# Substitutions in an antibody Fv modelled against an ArsR-type protein

## The starting design

The starting design was an antibody Fv, modelled with both VH and VL resting against its target, a helix-turn-helix ArsR-type domain-containing protein from Actinomycetes. All structures and effects on binding described here were computed, and none was measured in a laboratory.

Target sequence: MAEGELAHPRVEELEVGPILLALADANRRRVVAELAERPDEERLCASFDLPVGKSSRTRHWRVLREAGLVYQRDAGNGLYMRLRKEDLDRRFPGLIQAVIAAG

Starting design: VH: QVQLQQSGPRLVRPSQTLSLTCAISGDSLNNRLLRVSWIRQSPSRGLEWLGRTWRYYPEGDDYAVSVKSRITVNPDTSRNQFTLQLNSVTPEDTALYYCARPLGGGSYGGNYFAYWGQGTLVTVSS VL: QSALTQPASVSGSPGQSITISCTGTSSEMASPDYVSWYQQHPDKAPKVLLYEASKRASGVSSRFSGSKSGNTASLTISGLQAEDQADYHCSSLTSDGDWVFGGGTKLTVL

The two are predicted to dock like this:
Amino acid sequence: MAEGELAHPRVEELEVGPILLALADANRRRVVAELAERPDEERLCASFDLPVGKSSRTRHWRVLREAGLVYQRDAGNGLYMRLRKEDLDRRFPGLIQAVIAAG
Amino acid sequence: QVQLQQSGPRLVRPSQTLSLTCAISGDSLNNRLLRVSWIRQSPSRGLEWLGRTWRYYPEGDDYAVSVKSRITVNPDTSRNQFTLQLNSVTPEDTALYYCARPLGGGSYGGNYFAYWGQGTLVTVSS
Amino acid sequence: QSALTQPASVSGSPGQSITISCTGTSSEMASPDYVSWYQQHPDKAPKVLLYEASKRASGVSSRFSGSKSGNTASLTISGLQAEDQADYHCSSLTSDGDWVFGGGTKLTVL
């Protein structure tokens, strides 16, 4: 097992229910919206200055990853993530844009 | 125009509590992501980040390990004002104390400290 | 001590260029997006010069430029002027979400 690998659902395993549950939380919607501003770039997870404690942030990252909203990479020196924009747009056209627009 | 105005004691005795206040003007009270960072400066340690206090989300407050055990959370949320209390001070806590905050409401613009208070020089001596 | 390493002092003559380095561990310098530089004149609060390693803050002269390579960030001041005499501090966000600062560099303009 390579260091830094995290379990992610395959694109064919993505389901709208888990995605909507993950997006019910305002903090997770903010993360998704911010990632969508630079969809081709990874971002250090610690850089999301959310109004929640560190243990809650870790749970938020896991929920986003397991729902298939983000790819996460443990680089050893930090945890990084990016939006799975192409997969989400292919499977659920317009969904992410609508959620971001709704706020 | 965002401005940070600091107040607090200039002299504190060892074992007492250091209380620092930072008032923000020129920002909306409706900004749910309003917060400040606390930073101190001493000749021996330079600039040192002490932590972050949120206006509306005390559960998101976070403080450096070096001071975390000595900090008391501010209970008053009715003002556009932040208070940090550092308990059980020693002469090693002598420093110029700043509050600072990032640009904007906390999006990508939160990756540097755009606004700084004027600083409060605190001496801890008996 | 400070988490990020800067030279204690540098000097230059008016019109010259100088470079100040800032080095940390890979977890301290995980991304250029969180590297910033501050200028501090005596008895004044720090003022941001650069953010995201190389972007100038509003109103900052193009004489100030920055870069990052590996775990080292660099601030370059070209066309050195007397008013550039100040302390310069780097900062970064660690992979744990803590901010760290360099020890500071005193720039003297001779």

Numbering is sequential along each chain and follows no antibody scheme. Binder residues are labelled VH or VL, and unlabelled residues belong to the target.

VH covered a target strand and the loop following it. VH Arg35 and VH Arg52 formed salt bridges with Asp49, while VH Trp54 lay across Asp49, Leu50 and Pro51. VL met Leu44, the helical residue Ser47 and the loop around Asn77. Acidic side chains of the Fv also paired with Arg38 and Lys54. Each variant was built on, and compared with, the best design so far, called the incumbent.

## VL Asp96Glu

After VL Asp96Glu, the binder showed about the same predicted affinity as the incumbent, which was retained. In CDR-L3, the aspartate had made a backbone hydrogen bond to Lys54, whereas the glutamate only grazed Lys54 and Ala46. With the negative charge preserved, that hydrogen bond appeared dispensable.

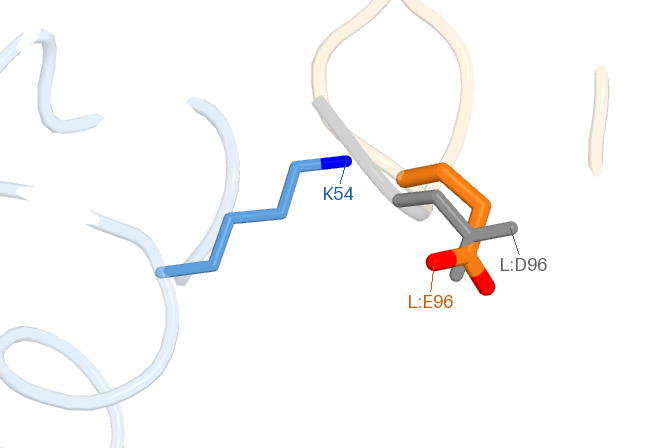
VL Asp96Glu is shown beside target Lys54, with the old side chain in gray, the new one in orange and the target in blue. Throughout, dashed lines are the polar contacts of just the one model drawn; the text goes by what most predictions agree on, which may be fewer bonds.

## VH Arg32Glu

Next to the incumbent, the VH Arg32Glu variant was predicted to bind better, and the substitution was carried forward. Neither residue at this CDR-H1 position kept a stable contact with the target, so contacts did not explain the gain. Because the neighbouring VH Leu33 lay against Arg30, the charge reversal may have improved longer-range electrostatics.

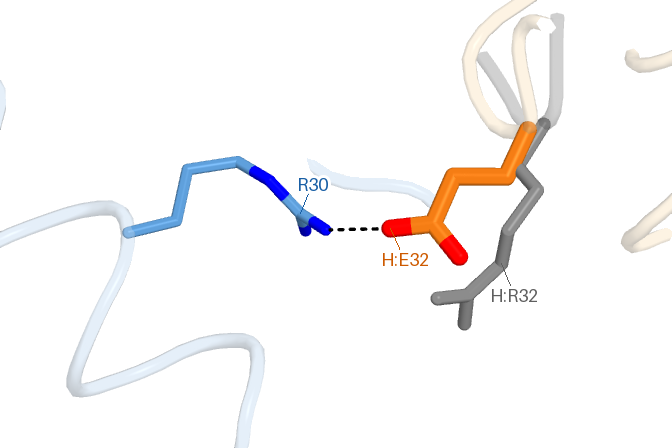
VH Arg32Glu is shown with target Arg30.

## VH Arg52Tyr

Versus the incumbent, the VH Arg52Tyr variant was predicted to be a far weaker binder and was rejected. The CDR-H2 arginine had packed against Asp49 and paired with its charge, despite lying near the positive Arg57. The variant could not be placed reliably on the target. Tyrosine cannot form a salt bridge, which suggested that charge pairing with Asp49 helped anchor the complex.

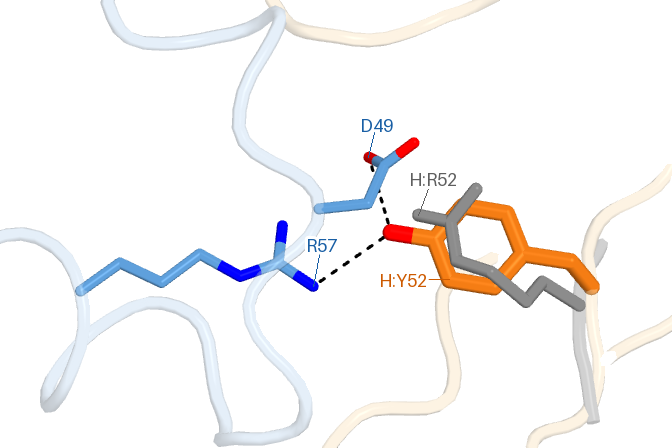
VH Arg52Tyr is shown with target Asp49 and Arg57.

## VH Trp54Asp + VH Ser107Glu + VL Leu93His

Once VH Trp54Asp + VH Ser107Glu + VL Leu93His was in the sequence, computed affinity was much lower, and the incumbent stood. VH Trp54 had covered Asp49 through Pro51, VH Ser107 in CDR-H3 had hydrogen-bonded to Arg43, and VL Leu93 in CDR-L3 had rested on Ser47. No dependable binding mode emerged for the variant. A carboxylate replacing the aromatic ring beside Asp49 was plausibly repulsive, but the three effects could not be separated.

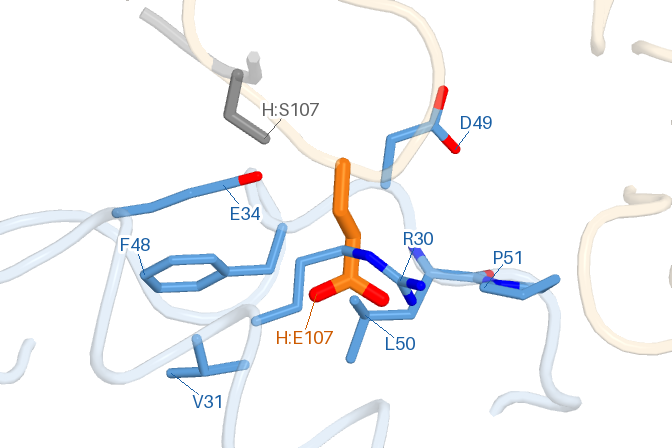
VH Ser107Glu is shown with the variant laid onto the earlier design's pose, among target residues including Arg30, Glu34, Phe48 and Asp49.

## VH Glu59Tyr

Swapping in VH Glu59Tyr produced a much weaker predicted binder, which was discarded. The CDR-H2 glutamate had formed a backbone-to-backbone hydrogen bond with Gly53, while the variant's position on the target was uncertain. Since tyrosine offers the same backbone groups, that contact alone did not explain the loss. The ring may have disturbed the loop, or the lost charge may have mattered near Lys54 and Arg57.

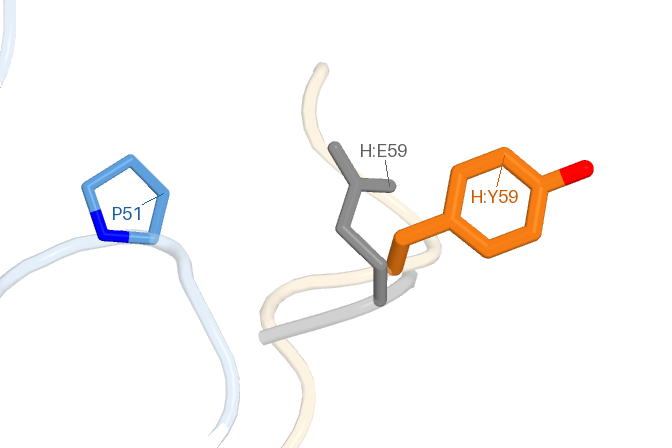
VH Glu59Tyr is shown with target Pro51.

## VL Ser27Tyr + VL Tyr34Val

With VL Ser27Tyr + VL Tyr34Val applied in CDR-L1, modelled binding was enhanced, and this variant became the incumbent. VL position 27 only brushed Asn77 before and after. VL Val34 kept the packing on Ser47 but gave up the tyrosine's hydrogen bonds to Arg43 and Ser47, and VL Ser31 newly settled against Leu44. The smaller side chain may have let the loop fit more closely, although neither substitution was tested alone.

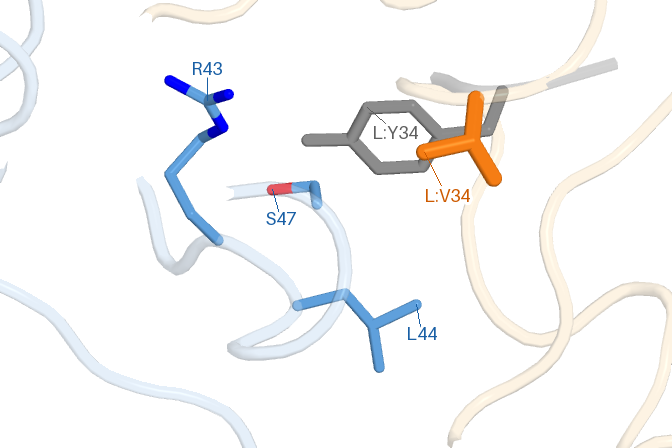
VL Tyr34Val is shown with target Arg43, Leu44 and Ser47.

## VH Trp54Phe

After VH Trp54Phe, predicted affinity was roughly level with that of the incumbent, so tryptophan stayed. Phenylalanine retained the contact between this CDR-H2 position and Pro51 but lost those with Asp49 and Leu50. Elsewhere, VL Asp33 gained a salt bridge to Arg38. Aromatic rings pack well against proline, and this may have been the useful part of the tryptophan's contact.

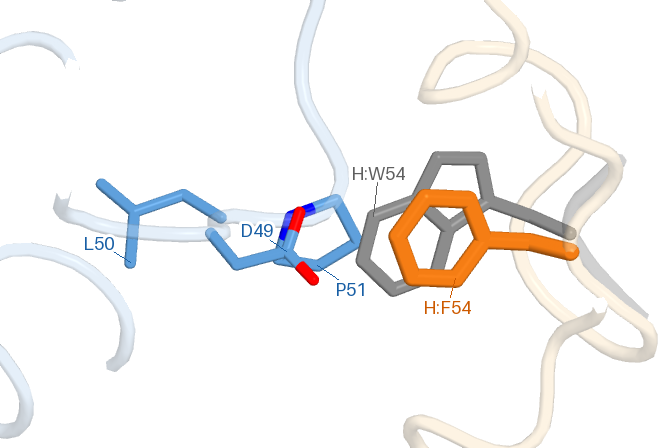
VH Trp54Phe is shown with target Asp49, Leu50 and Pro51.

## VL Ala30Gly

Next to the incumbent, the VL Ala30Gly variant was predicted to bind about equally well and was not adopted. Removing the methyl group in CDR-L1 ended its packing against Leu44, while the backbone hydrogen bond to Tyr80 survived. The small hydrophobic contact apparently contributed little.

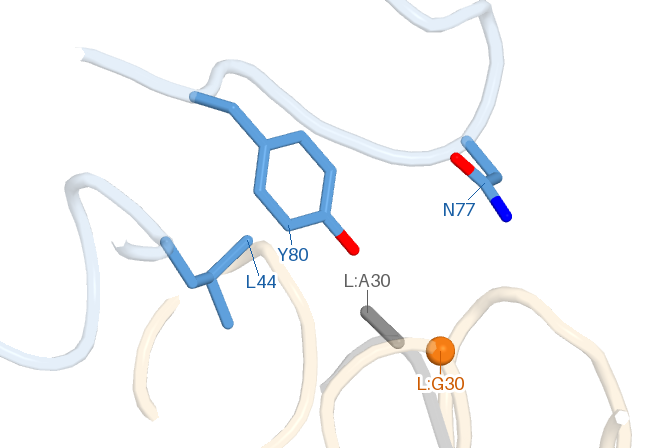
VL Ala30Gly is shown with target Leu44, Asn77 and Tyr80.

## VL Thr94Glu + VL Asp96Tyr

The VL Thr94Glu + VL Asp96Tyr variant was modelled as about as good a binder as the incumbent, which remained in place. In CDR-L3, VL Thr94 had skimmed Leu44 and Ala46, and the glutamate skimmed only Ala46. VL Tyr96 exchanged the backbone hydrogen bond to Lys54 for packing on Gly78 and a hydrogen bond to the Leu79 backbone.

Elsewhere, VH Ser107 gained a hydrogen bond to Glu37, VL Tyr27 engaged Gly76 and Asn77, and VH Arg52 no longer lay close to Arg57. VL Asp98, however, lost its salt bridge with Lys54. The gains and losses may have cancelled.

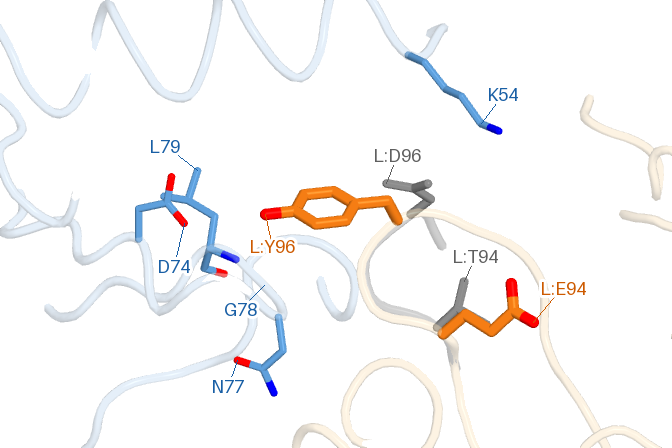
VL Thr94Glu + VL Asp96Tyr is shown with target Lys54, Asp74, Asn77, Gly78 and Leu79.

## VH Arg35Asn + VL Lys55Glu + VL Ser95Met

Once VH Arg35Asn + VL Lys55Glu + VL Ser95Met was introduced, predicted affinity was far lower, and the variant was dropped. In CDR-H1, VH Asn35 offered Asp49 a neutral hydrogen bond in place of a salt bridge. In CDR-L3, VL Met95 lay against Asn77 and Gly78 but lacked the serine's hydrogen bond to the Asn77 backbone.

In CDR-L2, VL Glu55 removed a positive charge near Arg38 without forming a lasting contact, and VH Arg52 was no longer near Arg57. Easing these repulsions was evidently insufficient. The lost salt bridge was a plausible cause of the decline, though it was not isolated.

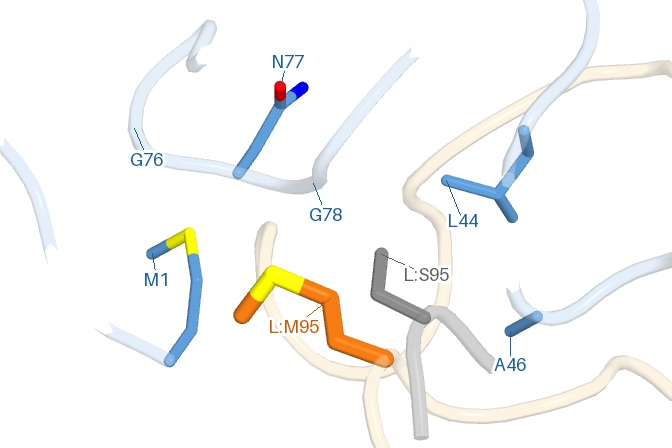
VL Ser95Met is shown among target residues including Leu44, Ala46, Asn77 and Gly78.

## VH Arg35Asn + VL Ala30Leu

Swapping in VH Arg35Asn + VL Ala30Leu gave a weaker predicted binder, and the incumbent was kept. The salt bridge from VH position 35 to Asp49 again became a hydrogen bond. VL Leu30 preserved the alanine's contacts with Leu44 and Tyr80 and also reached Asn77, while VL Ser26 lost its packing there. Both variants carrying VH Asn35 fared worse, which suggested a need for the arginine, although each carried other substitutions.

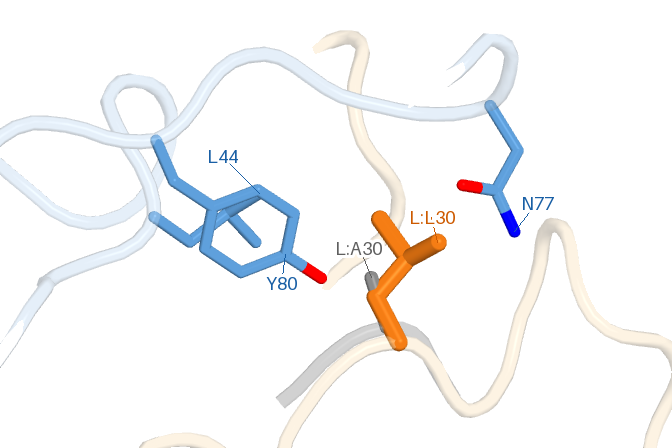
VL Ala30Leu is shown with target Leu44, Asn77 and Tyr80.

## VL Ser26Gln + VL Ser95Asn

With VL Ser26Gln + VL Ser95Asn applied, computed binding was essentially maintained, and the incumbent did not change. VL Gln26 in CDR-L1 kept the packing and backbone hydrogen bond to Asn77. VL Asn95 lost the serine's hydrogen bond to the Asn77 backbone and made only glancing contacts with Leu44, Ala46 and Asn77 through Leu79. That bond was perhaps minor, or was offset by a new one from VL Asp33 to the Leu44 backbone.

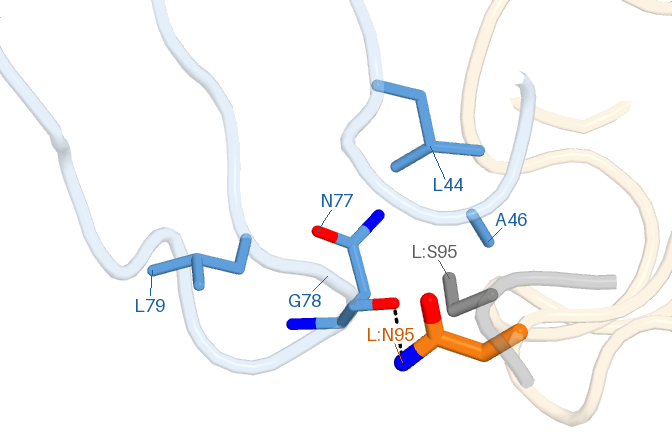
VL Ser95Asn is shown with target Leu44, Ala46, Asn77, Gly78 and Leu79.

## VH Gly104Leu + VL Tyr27Ser + VL Asp33Gly

After VH Gly104Leu + VL Tyr27Ser + VL Asp33Gly, the binder showed a predicted gain in affinity and became the incumbent. VH position 104 in CDR-H3 made no persistent target contact with either residue, and VL position 27, now serine again, still only brushed Asn77. VL Gly33 gave up the aspartate's salt bridge with Arg43 and formed no stable replacement.

Elsewhere, VH Ser107 gained a hydrogen bond to the Glu34 backbone, and VH Leu33 lost contact with Pro51. These changes did not readily explain the improvement. Altered loop shape, or removal of an acid near Glu41, may have helped, but no single substitution could be credited.

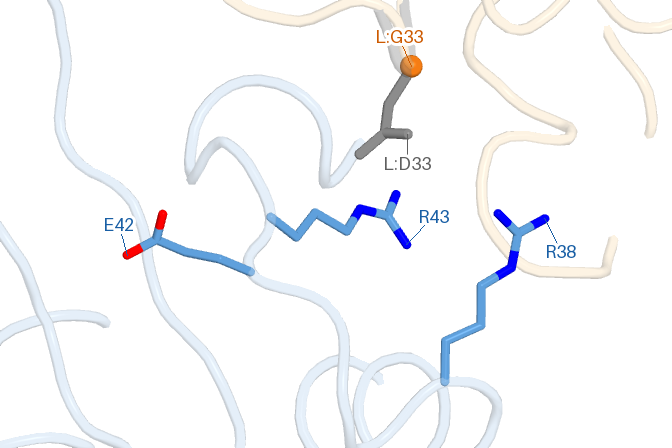
VL Asp33Gly is shown with target Arg38, Glu42 and Arg43.

## VL Gly33Asp + VL Val34Tyr

Next to the incumbent, the VL Gly33Asp + VL Val34Tyr variant was predicted to bind far worse and was rejected. It restored two starting residues in CDR-L1. VL Asp33 paired with Arg38 but sat near the like-charged Glu41, and VL Tyr34 regained its hydrogen bonds to Arg43 and Ser47.

Meanwhile, VL Ser31 left Leu44, VH Ser107 lost its bond to Glu34, and VL Leu93 shifted from Ala46 to Ser47. The larger pair seemed to gain local polar contacts at the expense of the surrounding fit. This supported glycine and valine together, without separating their contributions.

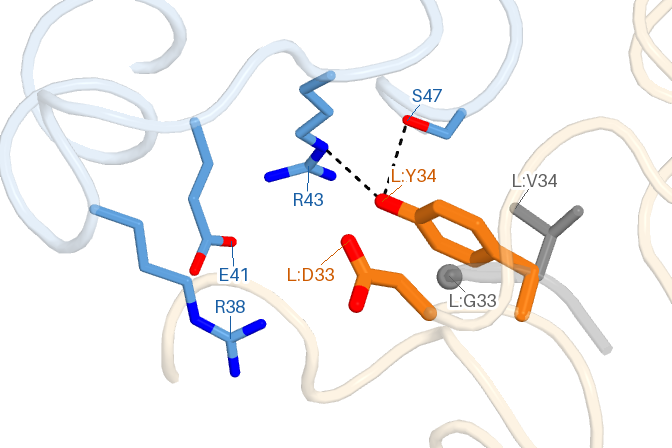
VL Gly33Asp + VL Val34Tyr is shown with target Arg38, Glu41, Arg43 and Ser47.

## VL Ser27His

Versus the incumbent, the VL Ser27His variant was predicted to be a similarly good binder, and serine was retained. Like serine and tyrosine, histidine made only marginal contact with Asn77, suggesting a tolerant position at the edge of the interface. VL Leu93 lost its packing on Ala46 without evident cost.

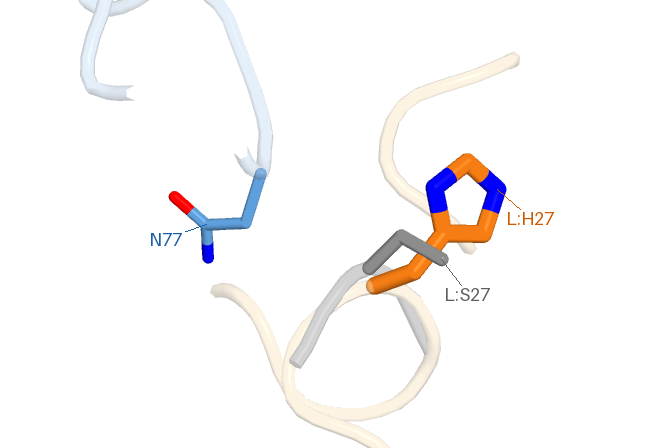
VL Ser27His is shown with target Asn77.

## The resulting design

The best design carried VH Arg32Glu + VH Gly104Leu + VL Asp33Gly + VL Tyr34Val. It was predicted to bind far better than the starting design, and its interface was modelled with confidence.

Final design: VH: QVQLQQSGPRLVRPSQTLSLTCAISGDSLNNELLRVSWIRQSPSRGLEWLGRTWRYYPEGDDYAVSVKSRITVNPDTSRNQFTLQLNSVTPEDTALYYCARPLLGGSYGGNYFAYWGQGTLVTVSS VL: QSALTQPASVSGSPGQSITISCTGTSSEMASPGVVSWYQQHPDKAPKVLLYEASKRASGVSSRFSGSKSGNTASLTISGLQAEDQADYHCSSLTSDGDWVFGGGTKLTVL

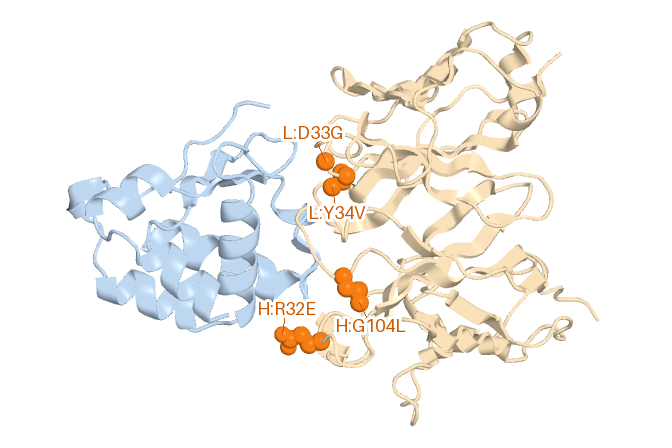
The whole final complex is shown with the target in pale blue, the binder in pale orange and the side chains that differ from the start as orange spheres.

## What the predictions favored

The predictions favored arginines at VH 35 and VH 52 to pair with target Asp49, and an aromatic ring at VH 54, either tryptophan or phenylalanine, over Pro51. Glutamate was preferred to arginine at VH 32 and to tyrosine at VH 59, although neither position made a steady contact in the final interface. CDR-H3 extended the site, with VH Ser107 bonding to Glu34 and Glu37, VH Tyr108 lying against Arg38, Arg43 and Ser47, and VH Asn111 also engaging Ser47.

In VL, the predictions favored the small pair VL Gly33 and VL Val34 near Arg43 and Ser47. VL 26 and VL 30 held Asn77 and Tyr80 through backbone hydrogen bonds that survived side-chain changes. VL 27, VL 94 and VL 96 tolerated the alternatives tried.

The changes to avoid, some seen only in combination, were neutralizing the arginines facing Asp49, replacing the aromatic VH 54 with an acid, placing tyrosine at VH 59, and restoring aspartate and tyrosine together at VL 33 and VL 34. Additional hydrogen bonds or salt bridges did not by themselves ensure better predicted binding.